# Varying an antibody Fv against the acyl carrier protein MbtL

The target is the acyl carrier protein MbtL from Mycobacterium sp.

Target sequence: MQTSNSESVSAALTEILRDDMNVDIRRVTRESRLIDDVGLDSVAFAVGMVAIEDRLGVALTEEDLLSCDTVGDLEAAIQAKVPSSPSGQ

Starting Fv, with VH and VL each numbered sequentially: VH: EVQLVQSGAEVKKPGASVKVSCKASGYTFTKYIIHWVRQAPGQGLEWIGGIRPKNGKTKYRRKFQGRVTMTADTSTSTVYMELSSLRSEDTAVYYCTRLGWRVIYAYLDYWGQGTLVTVSS VL: DVQVTQSPSSLSASVGDRVTITCRSSQSTNPKLAKFFLSWYLHKPGKAPQLLIYGASNRASGVPDRFSGSGSGTDFTLTISSLQPEDFATYYCLQALQPPWTFGQGTKVEIK

Co-folded model of the target and the binder:
């Protein structure tokens, strides 16, 4: 049950990278660096931030994003803010 | 400490070309895109285009496509902008400027001193 | 292309006055994103432009707190809470979300 939230975030992030940010996900791993490996620019980050809020209800701050180096870091930052039942937000 | 130092003023005839240099210092040259912006006499600022020094990829405003070429030399930390087929309306001060960025923001944080290009018959 | 219009085109003010300059874009393909790519610049004759505000509301390093910015979507505002002698200049906004990047036409702030 609770692993479905983790899988849901991972799946949604993959879709956002592929569909909203136009990333070629075939070579992307959790260890891929968002800037140096994936090649995200400021518009891509802003698109991603808006898409994450729209699809997952998670509002990442600039500070959250500044702390993220890799795809895995970004996923973890999202998961930390996803409301869990029943302690939800 | 970040500095962008441009080459000196140029006077050109219509139809000629001009190549303006912009030497960067005080930061890691390959980590920031350089843009070019101009201001014609009595006019506002106009974006021309930009170059990513790491890989040489460029993006130009459509009105300059075919007349402008931007290049970067990472060994000297220098960007060049060449504008060809000059017309009198190309008379302007040309600025190089660095695209500063934080994750979701983009802005022009440091500017060269400007290079006056005068095109006259 | 996104057209950006500043208001007013010029104004006269005294030291100590509160000054407000507006920037309106003709359209936004993504209004939620527009504010992240809206910046303000100060430009004096013979000098390079200087960044004041980025992301619509964030002061650049070293910019005095009398400068503030606000807005979203297509409407943005720069405010100088108490005008100082060094603030007499021309001010420009820039939208950098949608190429071509476009500046407003400028607002010249002159001493009265």

All structures and binding effects here are computed, and only experiments could confirm them.

## Round 1: VL L97M

What happens when VL Leu97, in CDR-L3, becomes an unbranched methionine? Predicted affinity stays about the same, and the starting design remains the incumbent. Leucine rests against target Val43, which methionine only grazes. Elsewhere, VH Val103 gains packing and a backbone hydrogen bond with target Glu62, so the loss and gain may offset each other.

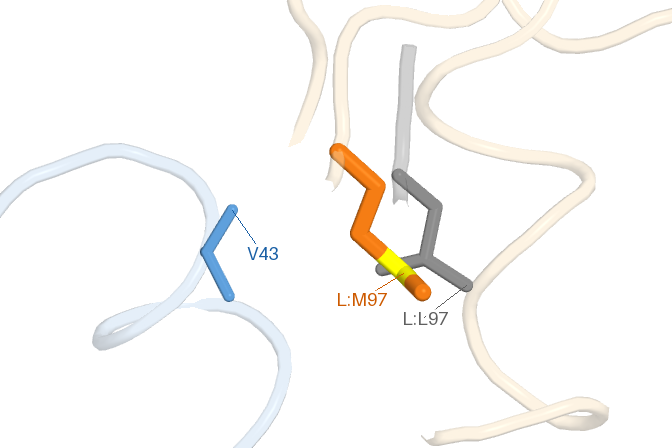
VL L97M beside target Val43, with the old side chain gray, the new one orange and the target residue blue. The close-ups each come from a single predicted structure, whose polar contacts are dashed; the description keeps to bonds found in a majority of the models.

## Round 2: VH V103M and Y105L

How does CDR-H3 respond to methionine at VH 103 together with leucine at VH 105? The pair is predicted to diminish binding and is dropped. In the incumbent, VH Val103 lies against target Phe45, Leu65 and Leu66, VH Tyr105 leans on target Glu62, and both make backbone hydrogen bonds to target Ser42. The variant cannot be placed reliably, and neither substitution can be blamed alone.

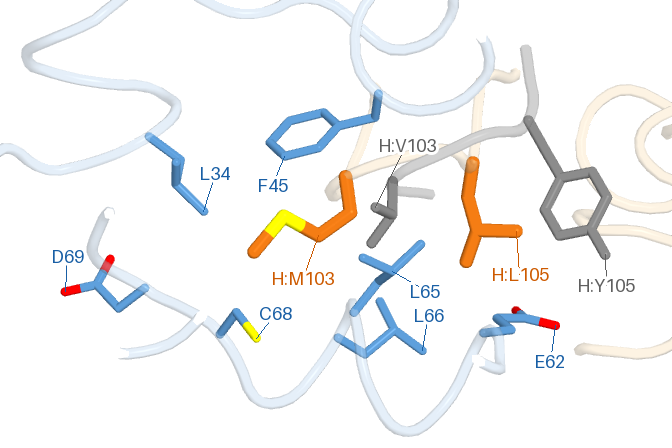
VH V103M and Y105L, with target residues including Phe45, Glu62, Leu65 and Leu66.

## Round 3: VL K32L

What if VL Lys32, in CDR-L1, gives way to an uncharged leucine? Predicted affinity decreases, so lysine stays. It does double duty, touching target Val50 and forming a salt bridge with target Asp54. Leucine's position is uncertain, but its hydrocarbon side chain cannot pair with an acid, which plausibly accounts for the loss.

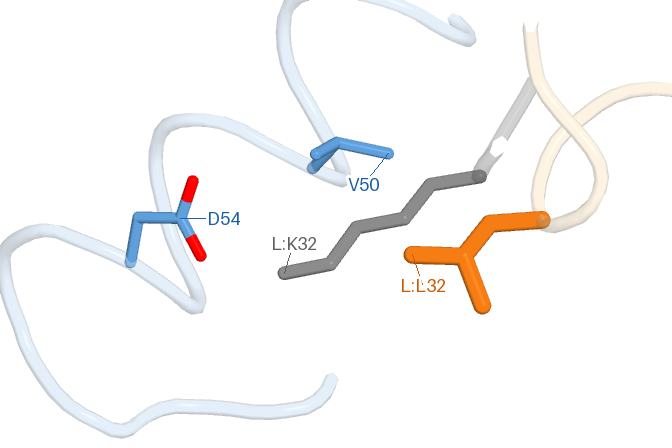
VL K32L near target Val50 and Asp54.

## Round 4: VL K32Y

How does tyrosine fare in place of the same lysine? This variant is expected to be a weaker binder than the incumbent and is set aside. Its contacts are unresolved. Tyrosine offers a ring and a hydroxyl but, like leucine, no positive charge, so both results suggest that charge matters opposite target Asp54.

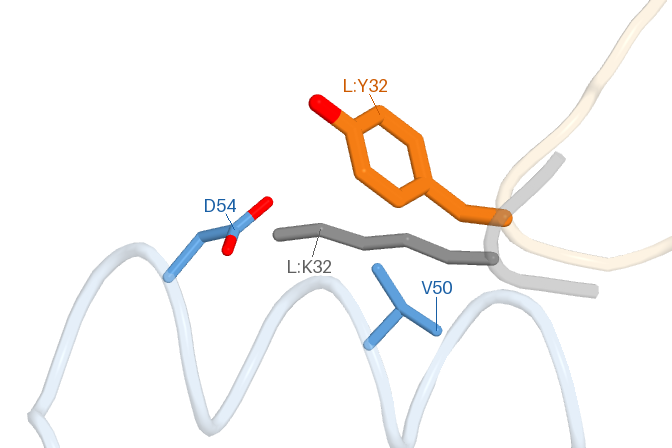
VL K32Y near target Val50 and Asp54.

## Round 5: VH I104L and VL F37L

Can leucine stand in for both VH Ile104 in CDR-H3 and VL Phe37 in CDR-L1? By the model, the result is less likely to bind, and the incumbent stands. VH Ile104 fits against target Phe45, Ala46 and Met49, while VL Phe37 covers target Ser42, Val43 and Ala46. Both substitutions stay hydrophobic, which points to shape as the problem, although there is no dependable structure to show where.

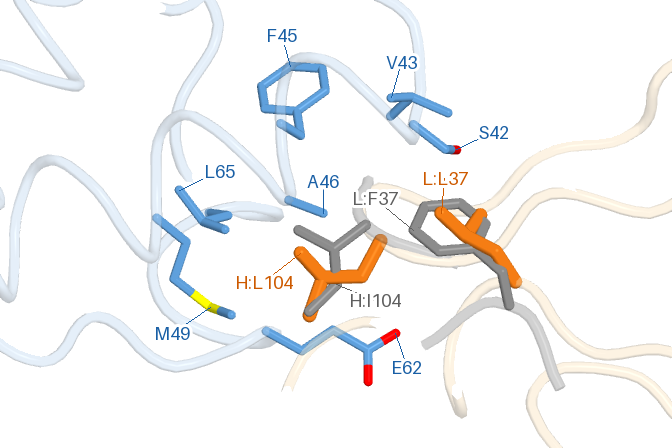
VH I104L and VL F37L, with target residues including Ser42, Val43, Phe45, Ala46 and Met49.

## Round 6: VH V103R

What does a long, charged arginine do in place of VH Val103? Predicted affinity increases, and this variant becomes the incumbent. Arginine keeps valine's contacts with target Phe45, Leu65 and Leu66 and adds hydrogen bonds to the target backbone at Leu65 and Cys68. The backbone hydrogen bond to target Ser42 passes from VH 103 to VH Arg102. Arginine probably suits this site because its carbon stem can cover the hydrophobic patch while its tip reaches polar backbone atoms.

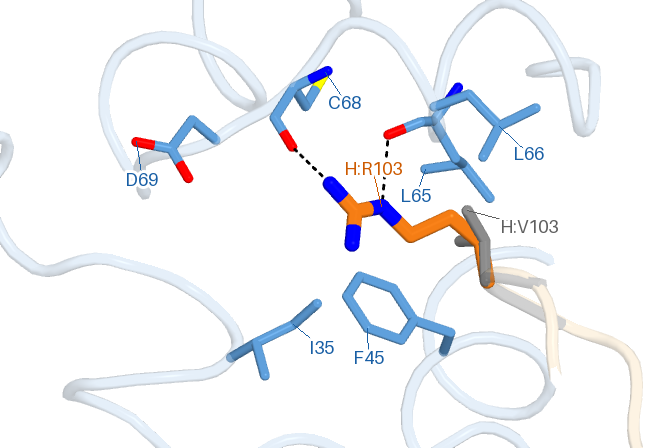
VH V103R among target residues including Phe45, Leu65, Leu66 and Cys68.

## Round 7: VH Y105D

What follows from exchanging VH Tyr105 for aspartate? The substitution is predicted to diminish binding sharply and is not kept. The model gives no trustworthy placement, but tyrosine lies against target Glu62 in the incumbent. Aspartate removes the ring and would put a negative charge near that acid, so lost packing and repulsion are both plausible causes.

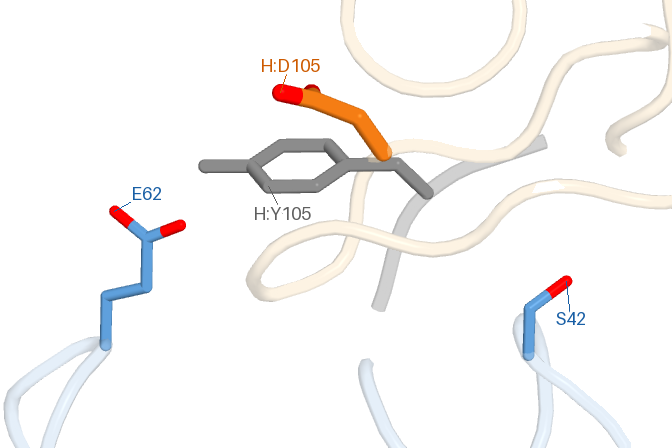
VH Y105D with target Ser42 and Glu62.

## Round 8: VH W101F

Does it matter if VH Trp101, in CDR-H3, becomes the smaller aromatic phenylalanine? The variant is expected to be a much weaker binder, so tryptophan is retained. It sits against target Ile35 in the incumbent. A smaller ring might fall short of that residue or support the loop differently, but with the new contacts unknown, the size of the loss is unexplained.

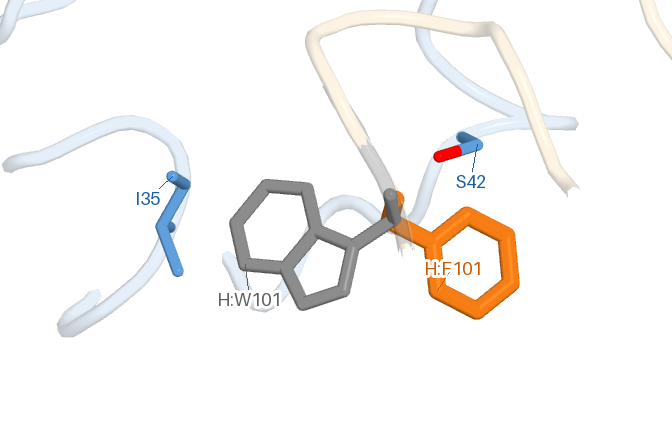
VH W101F laid onto the incumbent's pose, with target Ile35 and Ser42.

## Round 9: VL L97H

How does histidine compare with leucine at VL 97? Predicted affinity decreases steeply, and the incumbent is unchanged. Leucine meets the nonpolar side chain of target Val43, while the histidine variant has no well-defined binding arrangement. Since methionine is tolerated here, histidine's polarity or rigid ring is the likely difficulty.

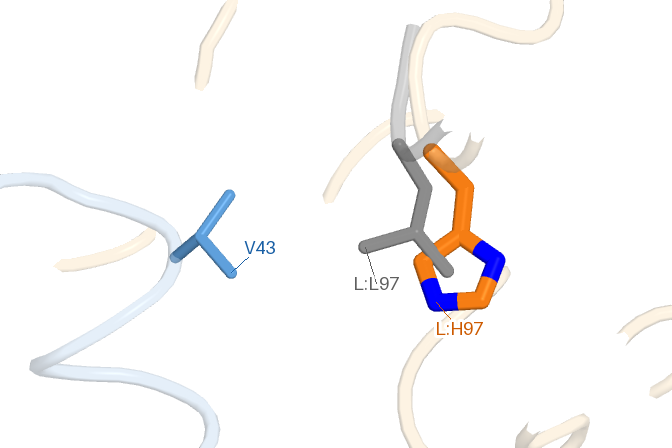
VL L97H superimposed on the incumbent's pose, beside target Val43.

## Round 10: VH R102G

What happens if VH Arg102, in CDR-H3, is cut back to glycine? The substitution is predicted to boost binding and is carried forward. Arginine has packing and a salt bridge with target Glu62, plus a backbone hydrogen bond to target Ser42, whereas glycine only brushes those residues and target Leu66.

Other contacts shift too. VH Ile104 gains a backbone hydrogen bond to target Glu62, and VH Lys54 settles against target Asp36, though it also nears the like-charged target Arg33. VL Lys32 and VL Leu33 lose their packing with target Val50. Glycine may let the loop seat itself better, but these mixed changes do not establish the cause.

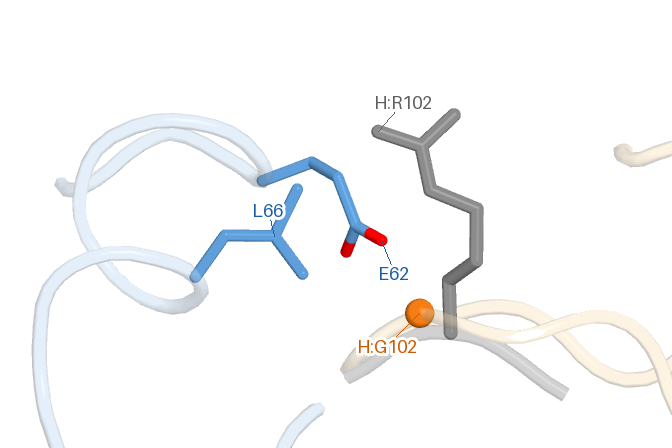
VH R102G with target Glu62 and Leu66.

## Round 11: VH W101V and Y105T

What if valine replaces VH Trp101 while threonine replaces VH Tyr105? The model finds this variant less likely to bind, and both rings stay. In this incumbent, tryptophan only skims target Leu66, and valine makes similarly faint contact with target Glu62. Threonine keeps the backbone hydrogen bond to target Ser42 but lacks tyrosine's packing against target Glu62. VH Gly102 gains a backbone hydrogen bond to target Ser42, while VH Lys54 loses its packing with target Asp36. Reduced packing may explain the result, though the substitutions' effects cannot be separated.

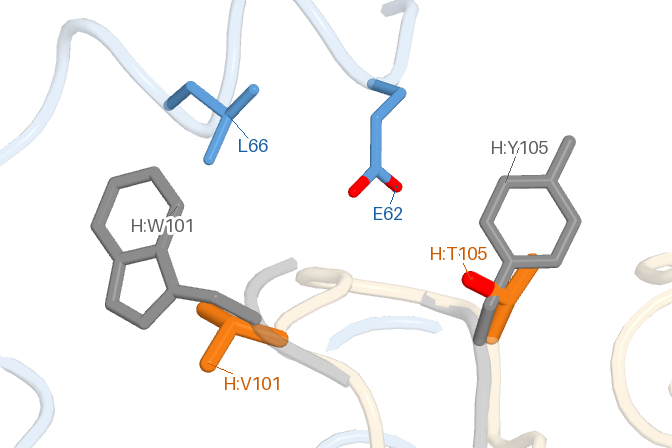
VH W101V and Y105T with target Glu62 and Leu66.

## Round 12: VH K54N

What is the effect of a neutral asparagine in place of VH Lys54, in CDR-H2? Predicted binding is essentially unchanged, so the incumbent keeps lysine. Its packing and salt bridge with target Asp36 give way to a glancing contact. Lysine also sits near target Arg33, however, so relief from that repulsion may balance the lost attraction.

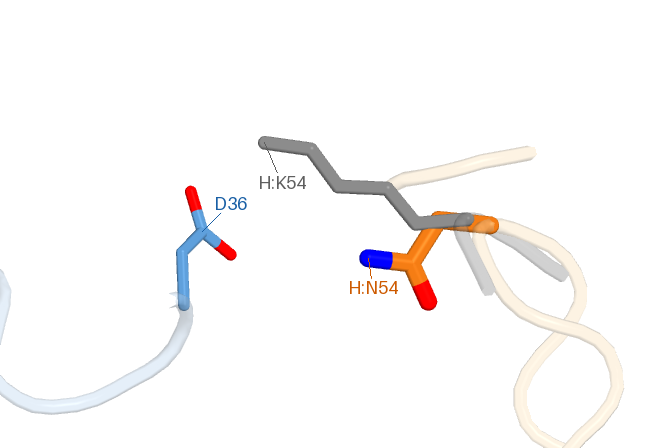
VH K54N beside target Asp36.

## Round 13: VL L33V and F37Q

How does CDR-L1 fare with valine for VL Leu33 and glutamine for VL Phe37? This variant is expected to be a stronger binder and takes over as the incumbent. Valine preserves leucine's contacts with target Ala46 and Val47. Glutamine stays against target Val43, gives up the ring's packing with target Ser42 and Ala46, and hydrogen bonds to that serine. A polar partner for the serine is an appealing explanation, but neither substitution is tested alone.

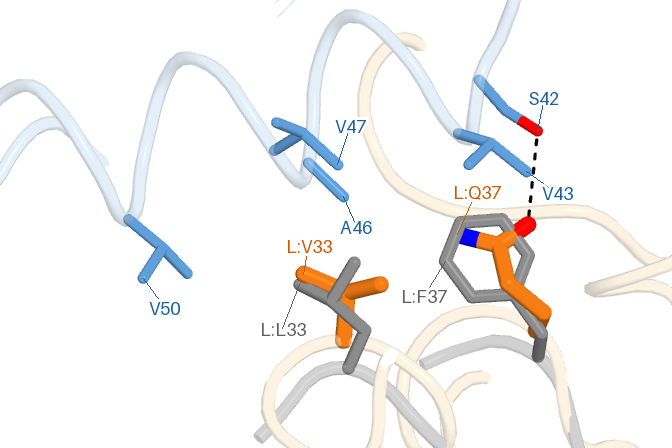
VL L33V and F37Q with target Ser42, Val43, Ala46, Val47 and Val50.

## Round 14: VL V33M

What comes of lengthening VL Val33 to methionine? By the model, the variant is far less likely to bind, and valine remains. Valine nestles against target Ala46 and Val47, while methionine's contacts cannot be assigned with confidence. Leucine and valine both fit here, which suggests that the site prefers a compact, branched side chain.

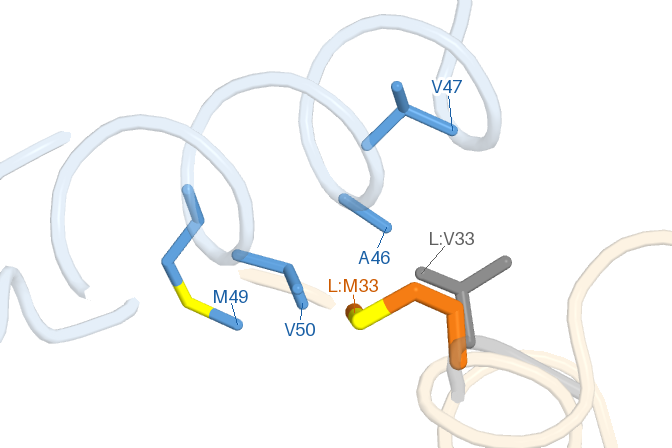
VL V33M overlaid on the incumbent's pose, with target Ala46, Val47, Met49 and Val50.

## Round 15: VL F36L

What changes when VL Phe36, in CDR-L1, becomes leucine? Predicted affinity holds roughly level, and the incumbent stays. Phenylalanine presses on target Met49, whereas leucine scarcely reaches target Ala46 and Met49. The hydrogen bond from VH Arg103 to target Cys68 and the salt bridge from VL Lys32 to target Asp54 also disappear. The contacts do not explain why these losses cost so little.

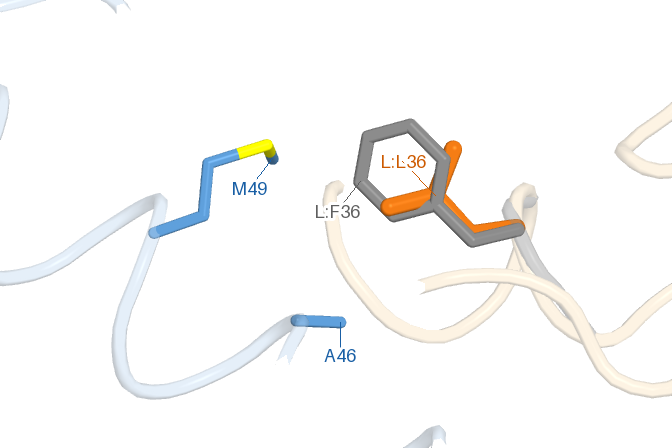
VL F36L with target Ala46 and Met49.

## The resulting design and what MbtL favors

The best design overall comes from round 13 and carries VH R102G and V103R with VL L33V and F37Q. Its interface is modelled with confidence, and it is expected to be a much stronger binder than the start.

Its sequence: VH: EVQLVQSGAEVKKPGASVKVSCKASGYTFTKYIIHWVRQAPGQGLEWIGGIRPKNGKTKYRRKFQGRVTMTADTSTSTVYMELSSLRSEDTAVYYCTRLGWGRIYAYLDYWGQGTLVTVSS VL: DVQVTQSPSSLSASVGDRVTITCRSSQSTNPKVAKFQLSWYLHKPGKAPQLLIYGASNRASGVPDRFSGSGSGTDFTLTISSLQPEDFATYYCLQALQPPWTFGQGTKVEIK

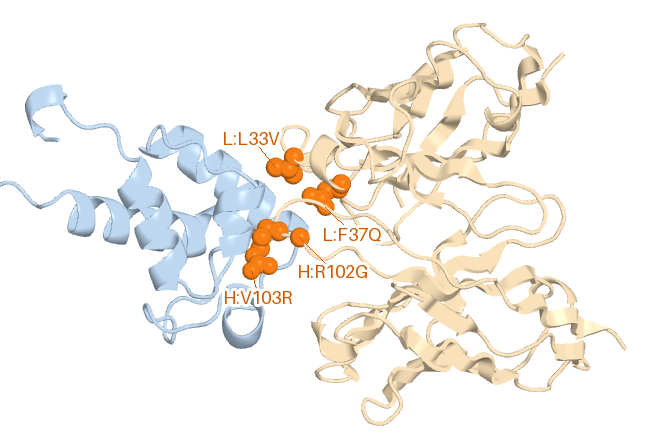
The whole complex, with MbtL pale blue, the Fv pale orange and the side chains that differ from the start as orange spheres.

The predictions favor a binder that covers MbtL's hydrophobic helical surface and meets the polar groups around it. In CDR-H3, that means arginine at VH 103 to span target Phe45, Leu65 and Leu66 and reach the backbone, with glycine beside it at VH 102. VH Ile104 supplies a branched hydrophobe for target Phe45, Ala46 and Met49, while the large rings of VH Trp101 and Tyr105 meet target Ile35 and Glu62, respectively.

In VL, the model prefers a positive charge at 32 opposite target Asp54, a compact branched residue at 33 paired with glutamine at 37, and a nonpolar residue at 97 against target Val43. VH 54 and VL 36 appear more forgiving, each on the evidence of one substitution.

The predictions argue most strongly against aspartate at VH 105, phenylalanine at VH 101, histidine at VL 97 and methionine at VL 33. They also discourage uncharged replacements for VL Lys32 and the joint exchange of VH Ile104 and VL Phe37 for leucine, a sign that shape matters here even when a substitution stays hydrophobic.